# Reshaping a minibinder against a CGGC domain protein

The surface covered by the binder on this CGGC domain protein from Bacillota ran from a helical patch, across several strands, to the C-terminal tail. It offered hydrophobic side chains, exposed backbone and a few positive charges. The binding effects described here are predictions from computed structures, and experiments might show something different.

Target sequence: MGLYSEMLDEQRIKNMFQGSKNVLVITCPGCACESLSYSDDLPCRSLDQNKDMVHSAIAVHRIRDKWNKILETMNINVNNISVAFPCEMFDTERESIWKELNDIDTIAILACSSAYVAIKGMLPEFKGKFIPMMRTVGTFVFTLIKDETGLNSKVDRKTAKIQRFLS

Starting minibinder, 70 residues: QDFSDFGFSKKEEKLLTDALDASDKGDDDIKKFISKQSEKEKKSLLGLVLMVFRTSVISKKQFYKIIKFL

The two are predicted to dock like this:
Amino acid sequence: MGLYSEMLDEQRIKNMFQGSKNVLVITCPGCACESLSYSDDLPCRSLDQNKDMVHSAIAVHRIRDKWNKILETMNINVNNISVAFPCEMFDTERESIWKELNDIDTIAILACSSAYVAIKGMLPEFKGKFIPMMRTVGTFVFTLIKDETGLNSKVDRKTAKIQRFLS
Amino acid sequence: QDFSDFGFSKKEEKLLTDALDASDKGDDDIKKFISKQSEKEKKSLLGLVLMVFRTSVISKKQFYKIIKFL
């Protein structure tokens, strides 16, 4: 059972970037990648056994790349980092993010709501803006199947079950 | 306790905070609270409690007292 997250409205996300000049986009290769594989019907992650979780992730990084292009059209400089298990607040993840914060005025989190809270909580000294790009709206159970190429896994939309929260 | 960064709706936050308040009072209180909830409310509460537990904003004691009766 995983957390199911959806992208916020595109215009709402753009509005949150008003005034930003140097953005670090943080991706999570876990639940957010699986959520986007389901919602956007994308390959989830590479089946290449030589890749770790961060480097195997596809769906979340395709959505990140879309947003890199959108932010560049807004004259915003964009750097990227992917962090495994950001919701668990490991010291190693904090250090890897800190190394990327030079001249950054905005941290954008392309990950579930728990990851947003955890990243914000591990960086109390960062005085810039935090932007949540997704919202967790429920839980889901799914199976991974091979995609059309046979090279990647994909969330099986036919058998996935989403339990949305009360709203 | 501050859950504002999770982006919960008013209903979600109330369900979560009421469950936490009941669990803090004791096992009988949380058991009675959960018995009053619909199946959708119980399923939502499970997900909400998992979300906040992952970030350590609630204790293991609070988490296990709620899960015990779900």

The binder's N-terminal loop lay against target Tyr116, Val117, Lys120 and Arg135. Its first and third helices shared Phe165 and Leu166 of the target's tail, and helix 3 continued past target Met1 and Leu3 toward Cys87.

Each candidate was compared with the parent, the best design up to that point. All mutations were in the binder, and target residues are marked as such.

## p.Lys11Tyr/p.Ser44Leu

Tyrosine replaced Lys11 in helix 1, which grazed target Leu166. Leucine replaced Ser44 in helix 3, which rested on target Phe165 and hydrogen-bonded to the target's Leu166 backbone. The pair was predicted to destabilize the complex severely, and no reliable pose emerged. Leucine has no hydroxyl to offer the tail and may have crowded it, though the tyrosine could also have contributed.

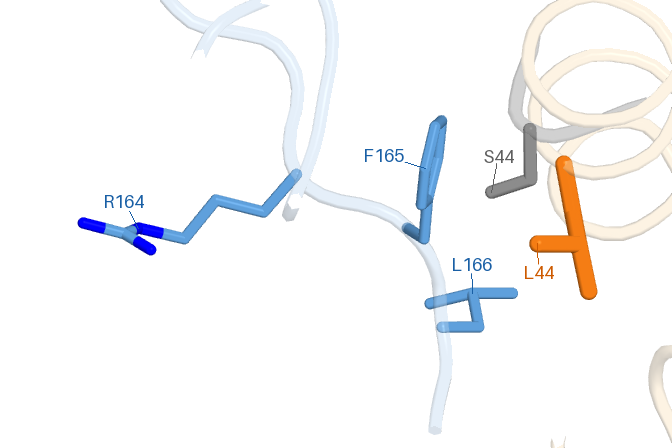
Binder mutation p.Ser44Leu is shown with the old side chain gray, the new one orange, and target Arg164, Phe165 and Leu166 blue. Throughout, dashed lines are the polar contacts of just the one model drawn; the text follows the consensus of the predictions, so the two can differ.

## p.Gly7Glu/p.Arg54Leu

Loop residue Gly7, whose backbone hydrogen-bonded to target Arg135, became glutamate. Arg54, lying against target Leu3 and Cys87 from helix 3, became leucine. Predicted stability was essentially unchanged, so the parent stayed. Glu7 preserved the backbone bond and Phe6 added another to target Arg135, while Leu54 kept only target Cys87 and Asp5 left target Tyr116. Gains and losses may have cancelled.

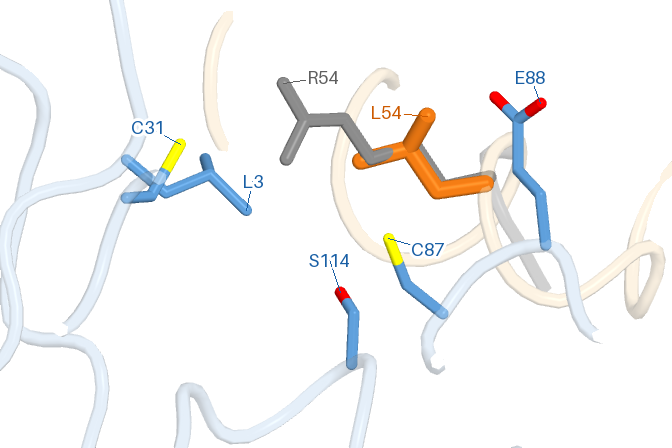
Binder p.Arg54Leu is shown among target Leu3, Cys31, Cys87, Glu88 and Ser114.

## p.Phe6Ile/p.Gly7Gln

This candidate put isoleucine at Phe6, which leaned on target Val117, and glutamine at Gly7, the backbone partner of target Arg135. A large destabilization was predicted, and the binder could not be placed with confidence. A β-branched side chain may be a poor substitute for the flat ring, although the two mutations were not separated.

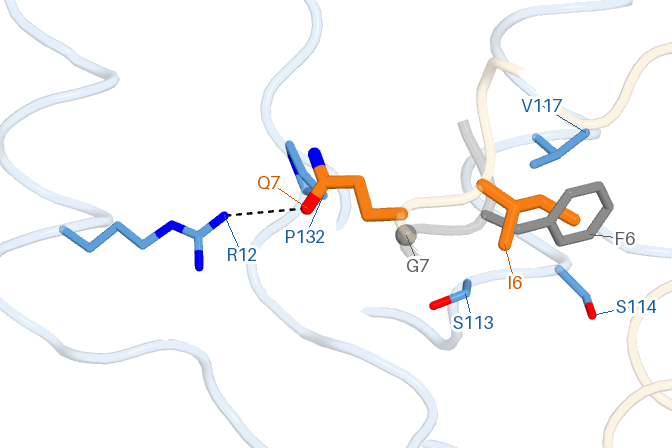
Binder p.Phe6Ile/p.Gly7Gln appears with target Arg12, Ser113, Ser114, Val117 and Pro132.

## p.Gly7Glu/p.Thr55Pro/p.Val57Gln

Gly7, beside target Arg135, again became glutamate. In the loop after helix 3, proline replaced Thr55, which touched target Ser114 and Val117, and glutamine replaced Val57, which had no consistent partner. Together they were predicted to stabilize the complex, and this candidate became the parent.

Glu7 formed a salt bridge with target Arg12, Pro55 added target Ala118 to the threonine's contacts, Gln57 reached target Val117, and Phe6 picked up target Ser113. Proline may have stiffened the loop against the helical patch, but the credit belongs to the set.

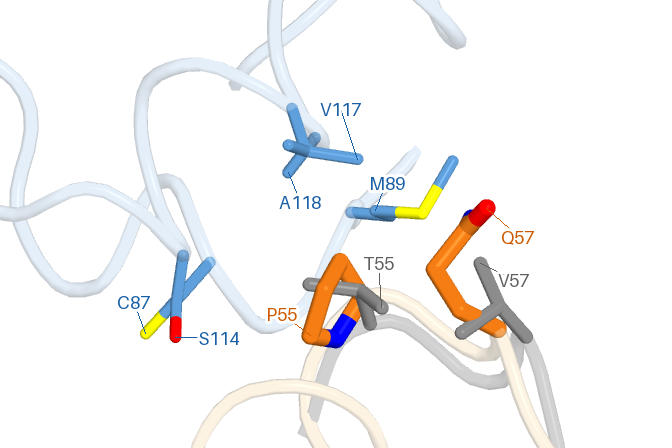
Binder p.Thr55Pro/p.Val57Gln is drawn with target Ser114, Val117 and Ala118.

## p.Glu7Gln/p.Ser9Trp/p.Glu12Val

Glutamine replaced Glu7, the partner of target Arg12, and tryptophan replaced loop residue Ser9, which hydrogen-bonded to the target's Leu166 backbone. In helix 1, Glu12 on target Phe165 became valine. The complex was predicted to be far less stable, with no dependable pose. Removing two negative charges near target arginines while adding bulk beside the tail was a plausible cause.

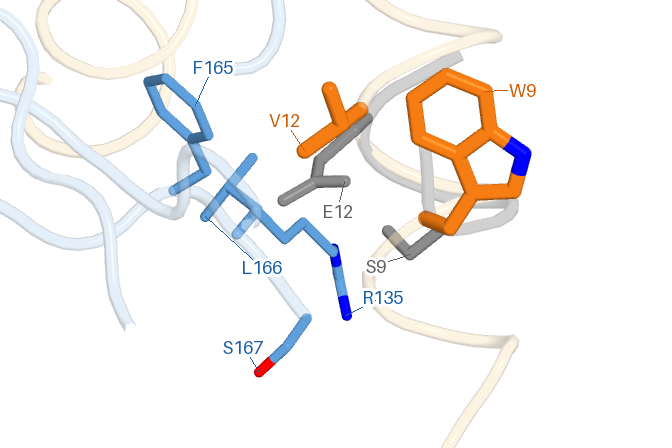
Binder p.Ser9Trp/p.Glu12Val is laid onto the parent's pose beside target Arg135, Phe165, Leu166 and Ser167.

## p.Phe6Leu/p.Pro55Asn

Phe6, against target Ser113 and Val117, became leucine, and Pro55, against target Ser114, Val117 and Ala118, became asparagine. These mutations were predicted to destabilize the complex greatly and left the binder's position uncertain. Both old residues covered the same valine, so losing both rings probably weakened one hydrophobic cluster from two sides.

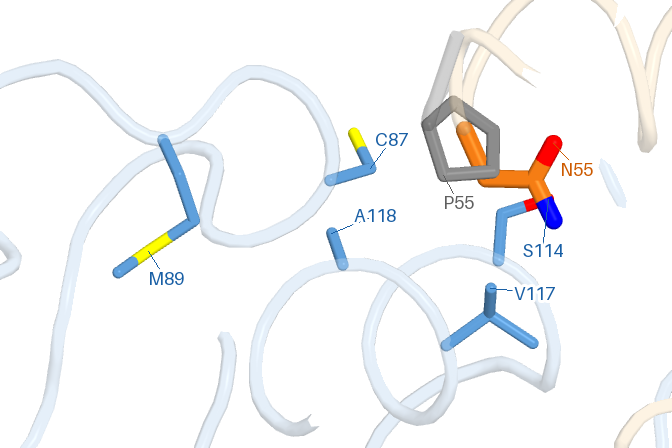
Binder p.Pro55Asn is shown near target Ser114, Val117 and Ala118.

## p.Phe6Ala/p.Glu12Asn/p.Gly47Lys

Here alanine replaced Phe6 on target Ser113 and Val117, and asparagine replaced Glu12 on target Phe165. Lysine replaced Gly47, where helix 3 skimmed target Leu3, Thr139 and Phe165. Predicted stability fell steeply, and no trustworthy arrangement was found. The glycine may have allowed a close approach that lysine blocked, though losing the aromatic ring could have mattered as much.

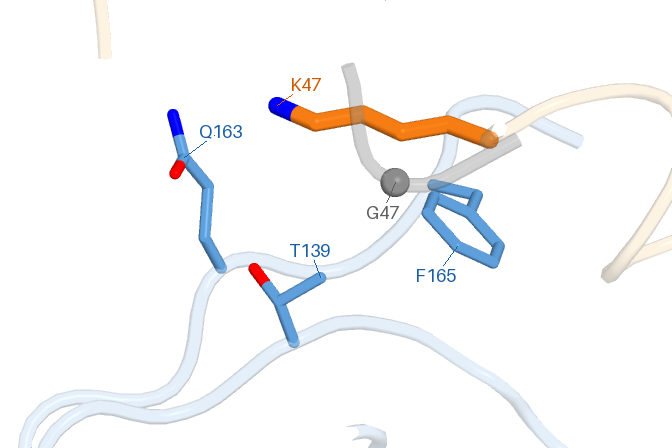
Binder p.Gly47Lys appears beside target Thr139, Gln163 and Phe165.

## p.Glu41Arg/p.Pro55Trp

Glu41 in helix 3, which touched target Leu166, was changed to arginine, and Pro55, on target Ser114, Val117 and Ala118, to tryptophan. The prediction was a strongly destabilized complex without a reliable pose. The indole may have been too large for the proline's place, and the charge reversal could not be judged separately.

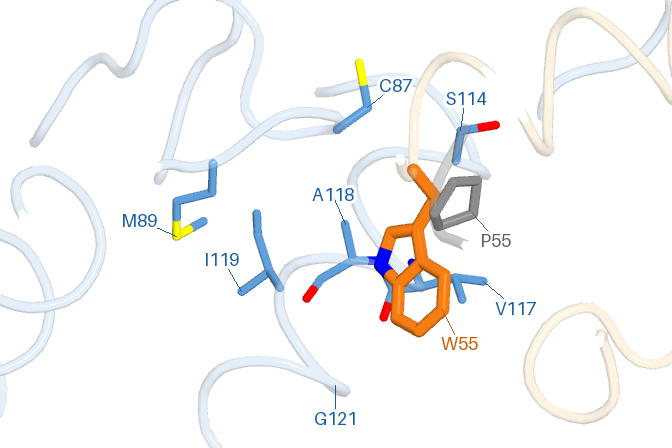
Binder p.Pro55Trp is drawn among target Cys87, Met89, Ser114, Val117 and Ala118.

## p.Ser9Thr/p.Lys40His

Threonine replaced Ser9, which bonded to the backbone of target Leu166, and histidine replaced Lys40 of helix 3, which lay against that same leucine. The pair was predicted to stabilize the complex and was carried forward.

Thr9 gave up the bond and only brushed target Arg135, but His40 kept the leucine contact and hydrogen-bonded to the target's Arg164 backbone. Lys11, Leu15 and Ser44 closed around target Leu166 as Glu41 eased away, and Asp5 lost target Tyr116. A better enclosed tail seemed to outweigh the losses.

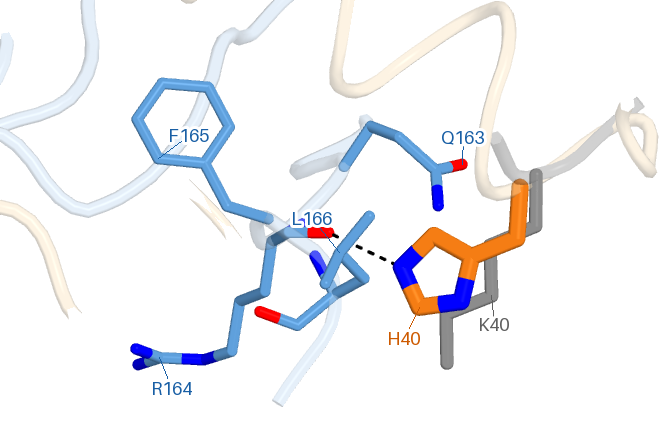
Binder p.Lys40His is shown with target Gln163, Arg164, Phe165 and Leu166.

## p.Lys11Glu/p.His40Val/p.Leu50Lys

Lys11, which touched target Leu166 and Ser167 and bonded to the latter's backbone, became glutamate. His40, on target Arg164 and Leu166, became valine, and Leu50 in helix 3, just reaching target Met1 and Ser114, became lysine. The predicted effect was about neutral, and the parent was retained.

Both hydrogen bonds disappeared, as did the contacts of Leu15 and Lys43. Val40 still touched target Leu166, while Lys50 met target Met1 and Asp5 regained target Tyr116, perhaps in compensation.

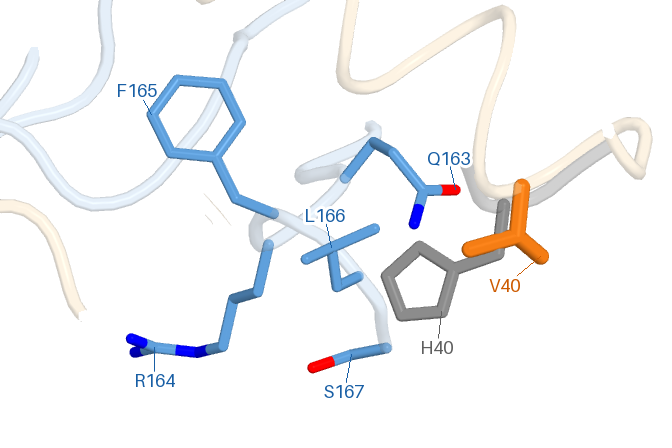
Binder p.His40Val appears alongside target Gln163 through Ser167.

## p.Glu12Val/p.Arg54His

Valine replaced Glu12, which in this parent formed a salt bridge with target Arg135 and rested on target Phe165. Histidine replaced Arg54 on target Leu3 and Cys87. This was predicted to destabilize the complex substantially. The binder shifted, leaving Val12 grazing target Leu166 and His54 against target Glu88, while Glu7 and Lys11 lost their hydrogen bonds. Glu12 may have helped hold the N-terminal region in register.

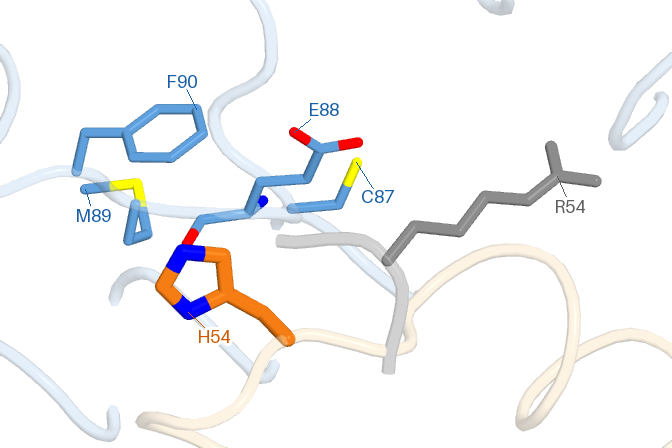
Binder p.Arg54His is shown with the parent laid onto the new pose, near target Cys87, Glu88, Met89 and Phe90.

## p.Asp5Val/p.Lys43Asn/p.Gly47Tyr

Loop residue Asp5, salt-bridged to target Lys120, became valine. In helix 3, Lys43 on target Gln163 became asparagine, and Gly47, close to target Leu3, Thr139 and Phe165, became tyrosine. Severe destabilization was predicted, and the docking was unresolved. Losing the charge pair or crowding the strands could each have contributed.

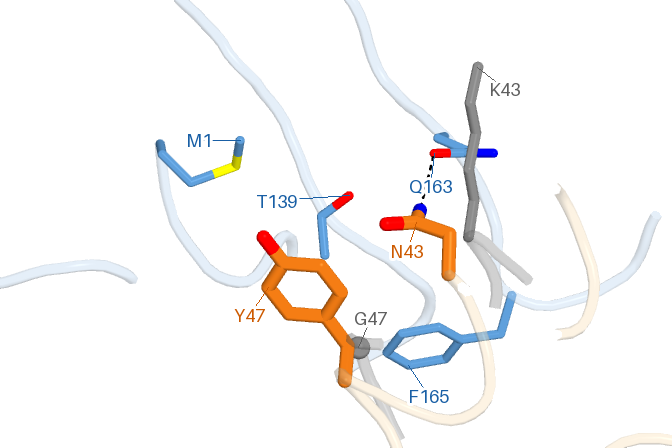
Binder p.Lys43Asn/p.Gly47Tyr is drawn with target Met1, Thr139, Gln163 and Phe165.

## p.Phe6Leu/p.Pro55Asn/p.Leu70Phe

Leucine and asparagine again replaced Phe6 and Pro55 around target Val117, now with phenylalanine at the terminal Leu70, which made no lasting target contact. The combination was predicted to destabilize the complex heavily and yielded no credible pose. Neither the newer parent nor the terminal ring rescued the pair, consistent with a need to cover the helical patch.

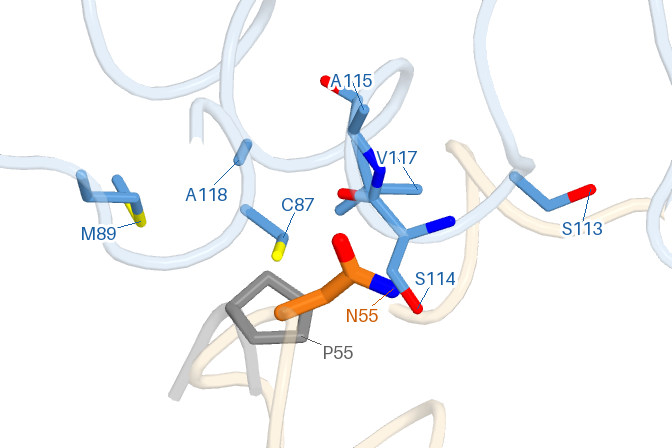
Binder p.Pro55Asn is laid onto the parent's pose near target Ser113, Ser114, Val117 and Ala118.

## p.Asp5Met/p.Thr9Asp/p.Arg54Asn

Methionine replaced Asp5, the partner of target Lys120; aspartate replaced Thr9, which brushed target Arg135; and asparagine replaced Arg54 on target Leu3 and Cys87. A much less stable complex was predicted. Met5 lay against target Val117 and Lys120 without a salt bridge, Asp9 and Asn54 made only glancing contacts, and Lys11 released target Ser167. The added hydrophobic contact apparently could not repay the lost charge pairing and reach.

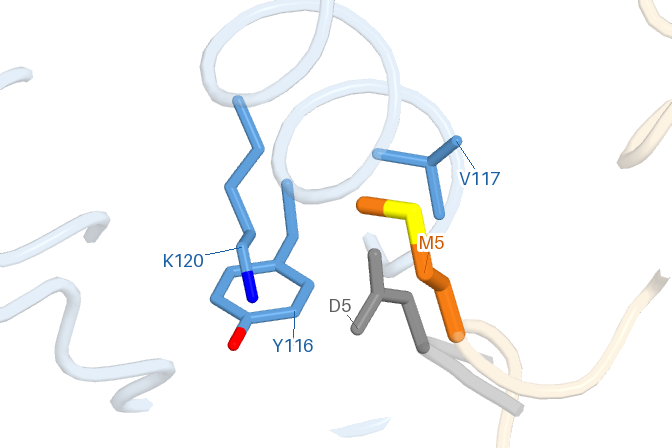
Binder p.Asp5Met appears beside target Tyr116, Val117 and Lys120.

## p.Glu12Val/p.Glu41Asp

Glu12, on target Arg135 and Phe165, became valine, while Glu41, only lightly touching target Leu166, was shortened to aspartate. Predicted stability dropped sharply. The binder moved, Val12 scarcely reached target Phe165, and Asp41 stayed peripheral. Glu7 lost its bond to target Arg135, and Lys11 and Ser44 lost their packing against target Leu166. Since the aspartate was a conservative change, valine was the likelier cause.

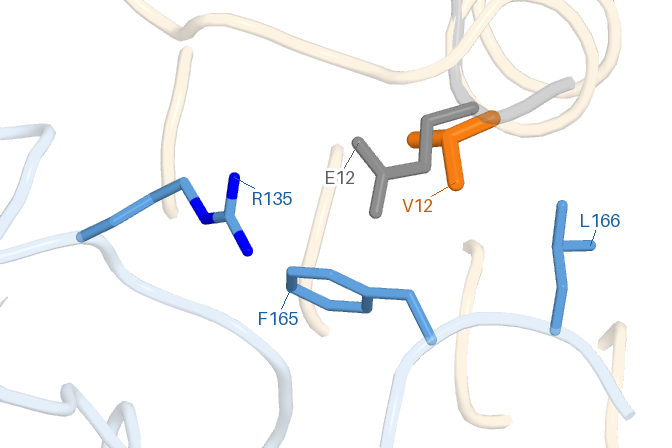
Binder p.Glu12Val is shown with target Arg135, Phe165 and Leu166.

## p.Glu7Ile/p.Leu15Val/p.Lys43Arg

Isoleucine replaced Glu7, which engaged target Arg12 and Arg135. Leu15 of helix 1, on target Leu166, became valine, and Lys43, on target Gln163, became arginine. The set was predicted to destabilize the complex, though less drastically than the preceding candidate.

Ile7 kept the backbone bond and lay against target Pro132 and Arg135, but the salt bridge was gone. Arg43 retained its contact and Glu12 gained target Ser167, whereas Val15 fell short of the target and Lys11 and His40 lost backbone partners. A looser hold on the tail probably added to the cost.

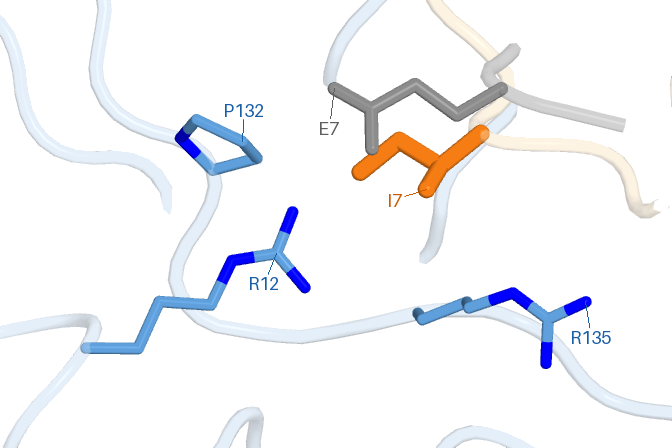
Binder p.Glu7Ile is drawn near target Arg12, Pro132 and Arg135.

## p.Ser44Leu/p.Arg54Met/p.Pro55Leu

Leucines replaced Ser44, which nestled against target Phe165 and Leu166 and bonded to the tail's backbone, and Pro55 on the helical patch. Methionine replaced Arg54 on target Leu3 and Cys87. The complex was predicted to be greatly destabilized, with no well-defined pose. Both candidates carrying Leu44 ended this way, suggesting a need for a small polar residue there, although neither isolated it.

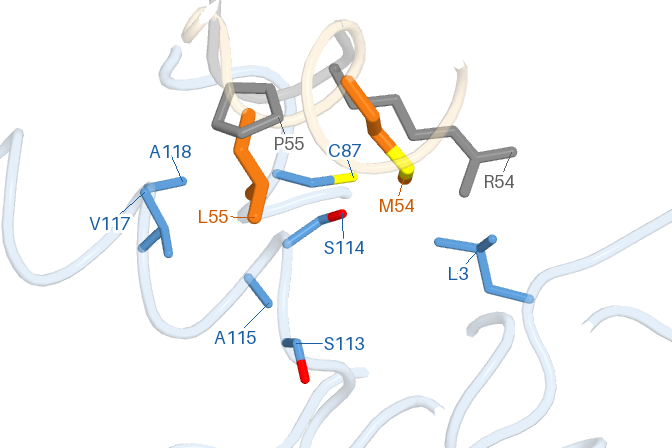
Binder p.Arg54Met/p.Pro55Leu is laid onto the parent's pose by target Leu3, Cys87, Ser114 and Val117.

## p.Glu12Val/p.Gly47Tyr

Valine at Glu12, the partner of target Arg135 and Phe165, was combined with tyrosine at Gly47, which skimmed target Leu3, Thr139 and Phe165. The two were predicted to destabilize the complex by a wide margin. Tyr47 touched target Met1, Thr139 and Phe165, and Val12 met target Phe165 and Leu166, so the ring could be accommodated. Yet the salt bridge vanished, and Glu7, Lys11 and Ser44 lost the same contacts as with p.Glu12Val/p.Glu41Asp, again pointing toward the valine.

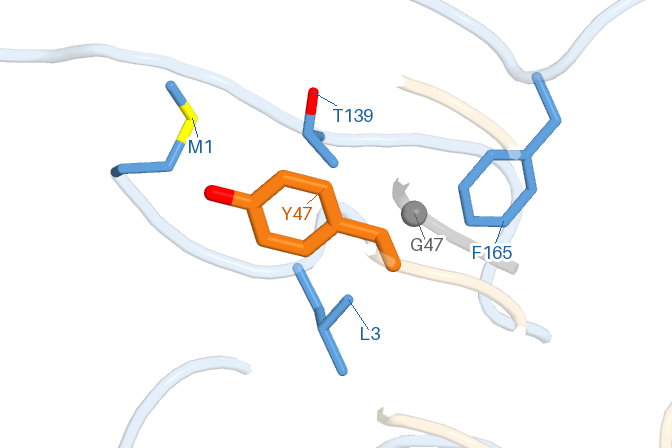
Binder p.Gly47Tyr appears among target Met1, Leu3, Thr139 and Phe165.

## p.Leu48Met/p.Val49Ala/p.Met51Ala

In helix 3, Leu48 on target Phe165 became methionine, and Val49, without a regular target partner, became alanine. So did Met51, which touched target Leu3, Thr136 and Phe165 and bonded through its backbone to target Ser114. These mutations were predicted to stabilize the complex and were kept.

Met48 stayed on target Phe165, while Ala51 retained target Leu3 and the backbone bond. Phe8 now reached target Phe165, and Glu12 bonded to the target's Leu166 backbone. Asp5 moved its packing from target Lys120 to Tyr116 but kept its salt bridge, and Lys11 let go of target Ser167. Trimming the helix may have let its neighbors settle around the tail.

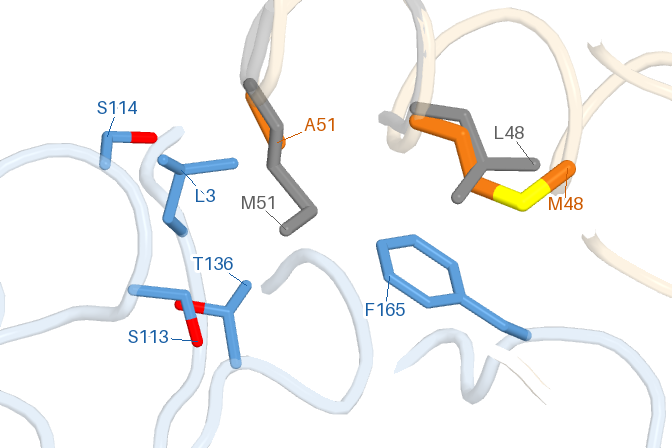
Binder p.Leu48Met/p.Met51Ala is shown with target Leu3, Ser113, Ser114, Thr136 and Phe165.

## The resulting design

That candidate was the best overall and was predicted to form a far more stable complex than the starting binder. It carried p.Gly7Glu/p.Ser9Thr/p.Lys40His/p.Leu48Met/p.Val49Ala/p.Met51Ala/p.Thr55Pro/p.Val57Gln.

Final sequence: QDFSDFEFTKKEEKLLTDALDASDKGDDDIKKFISKQSEHEKKSLLGMALAVFRPSQISKKQFYKIIKFL

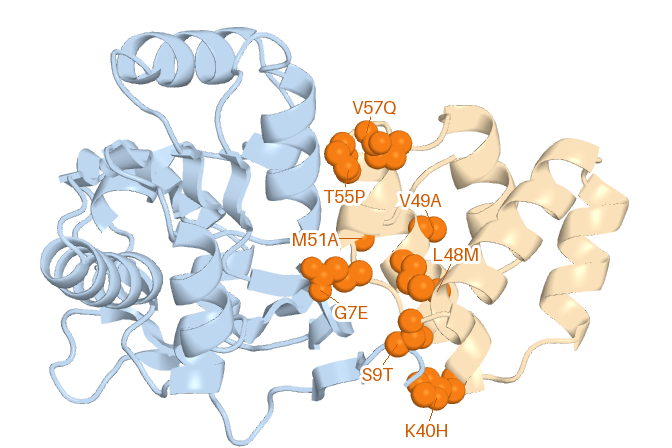
The whole final complex is shown with the target pale blue, the binder pale orange and the side chains that differ from the start as orange spheres.

## What this target wants from a binder

Because mutations always came in groups, preferences at single positions remain inferences. At the target's tail, the predictions favored nonpolar enclosure combined with backbone hydrogen bonds. Binder Phe8 and Met48 covered target Phe165, Lys11 and Leu15 covered target Leu166, and Glu12, His40 and a small Ser44 supplied the bonds.

On the helical patch, they favored an aromatic Phe6 and a compact Pro55, joined by Gln57 around target Val117. Acidic residues suited the nearby charges, with Asp5 facing target Lys120 and Glu7 facing target Arg12. Along helix 3, they favored small residues at positions 47 and 51 and a long Arg54 spanning target Leu3 and Cys87, although leucine there, like valine at position 40, was tolerated in one combination.

The predictions argued against valine at binder position 12, removing the ring at 6, losing the acid at 5, adding bulk at 44 or 47, and putting asparagine, leucine or tryptophan at 55. New hydrophobic contacts did not rescue candidates that gave up one of the salt-bridging acids.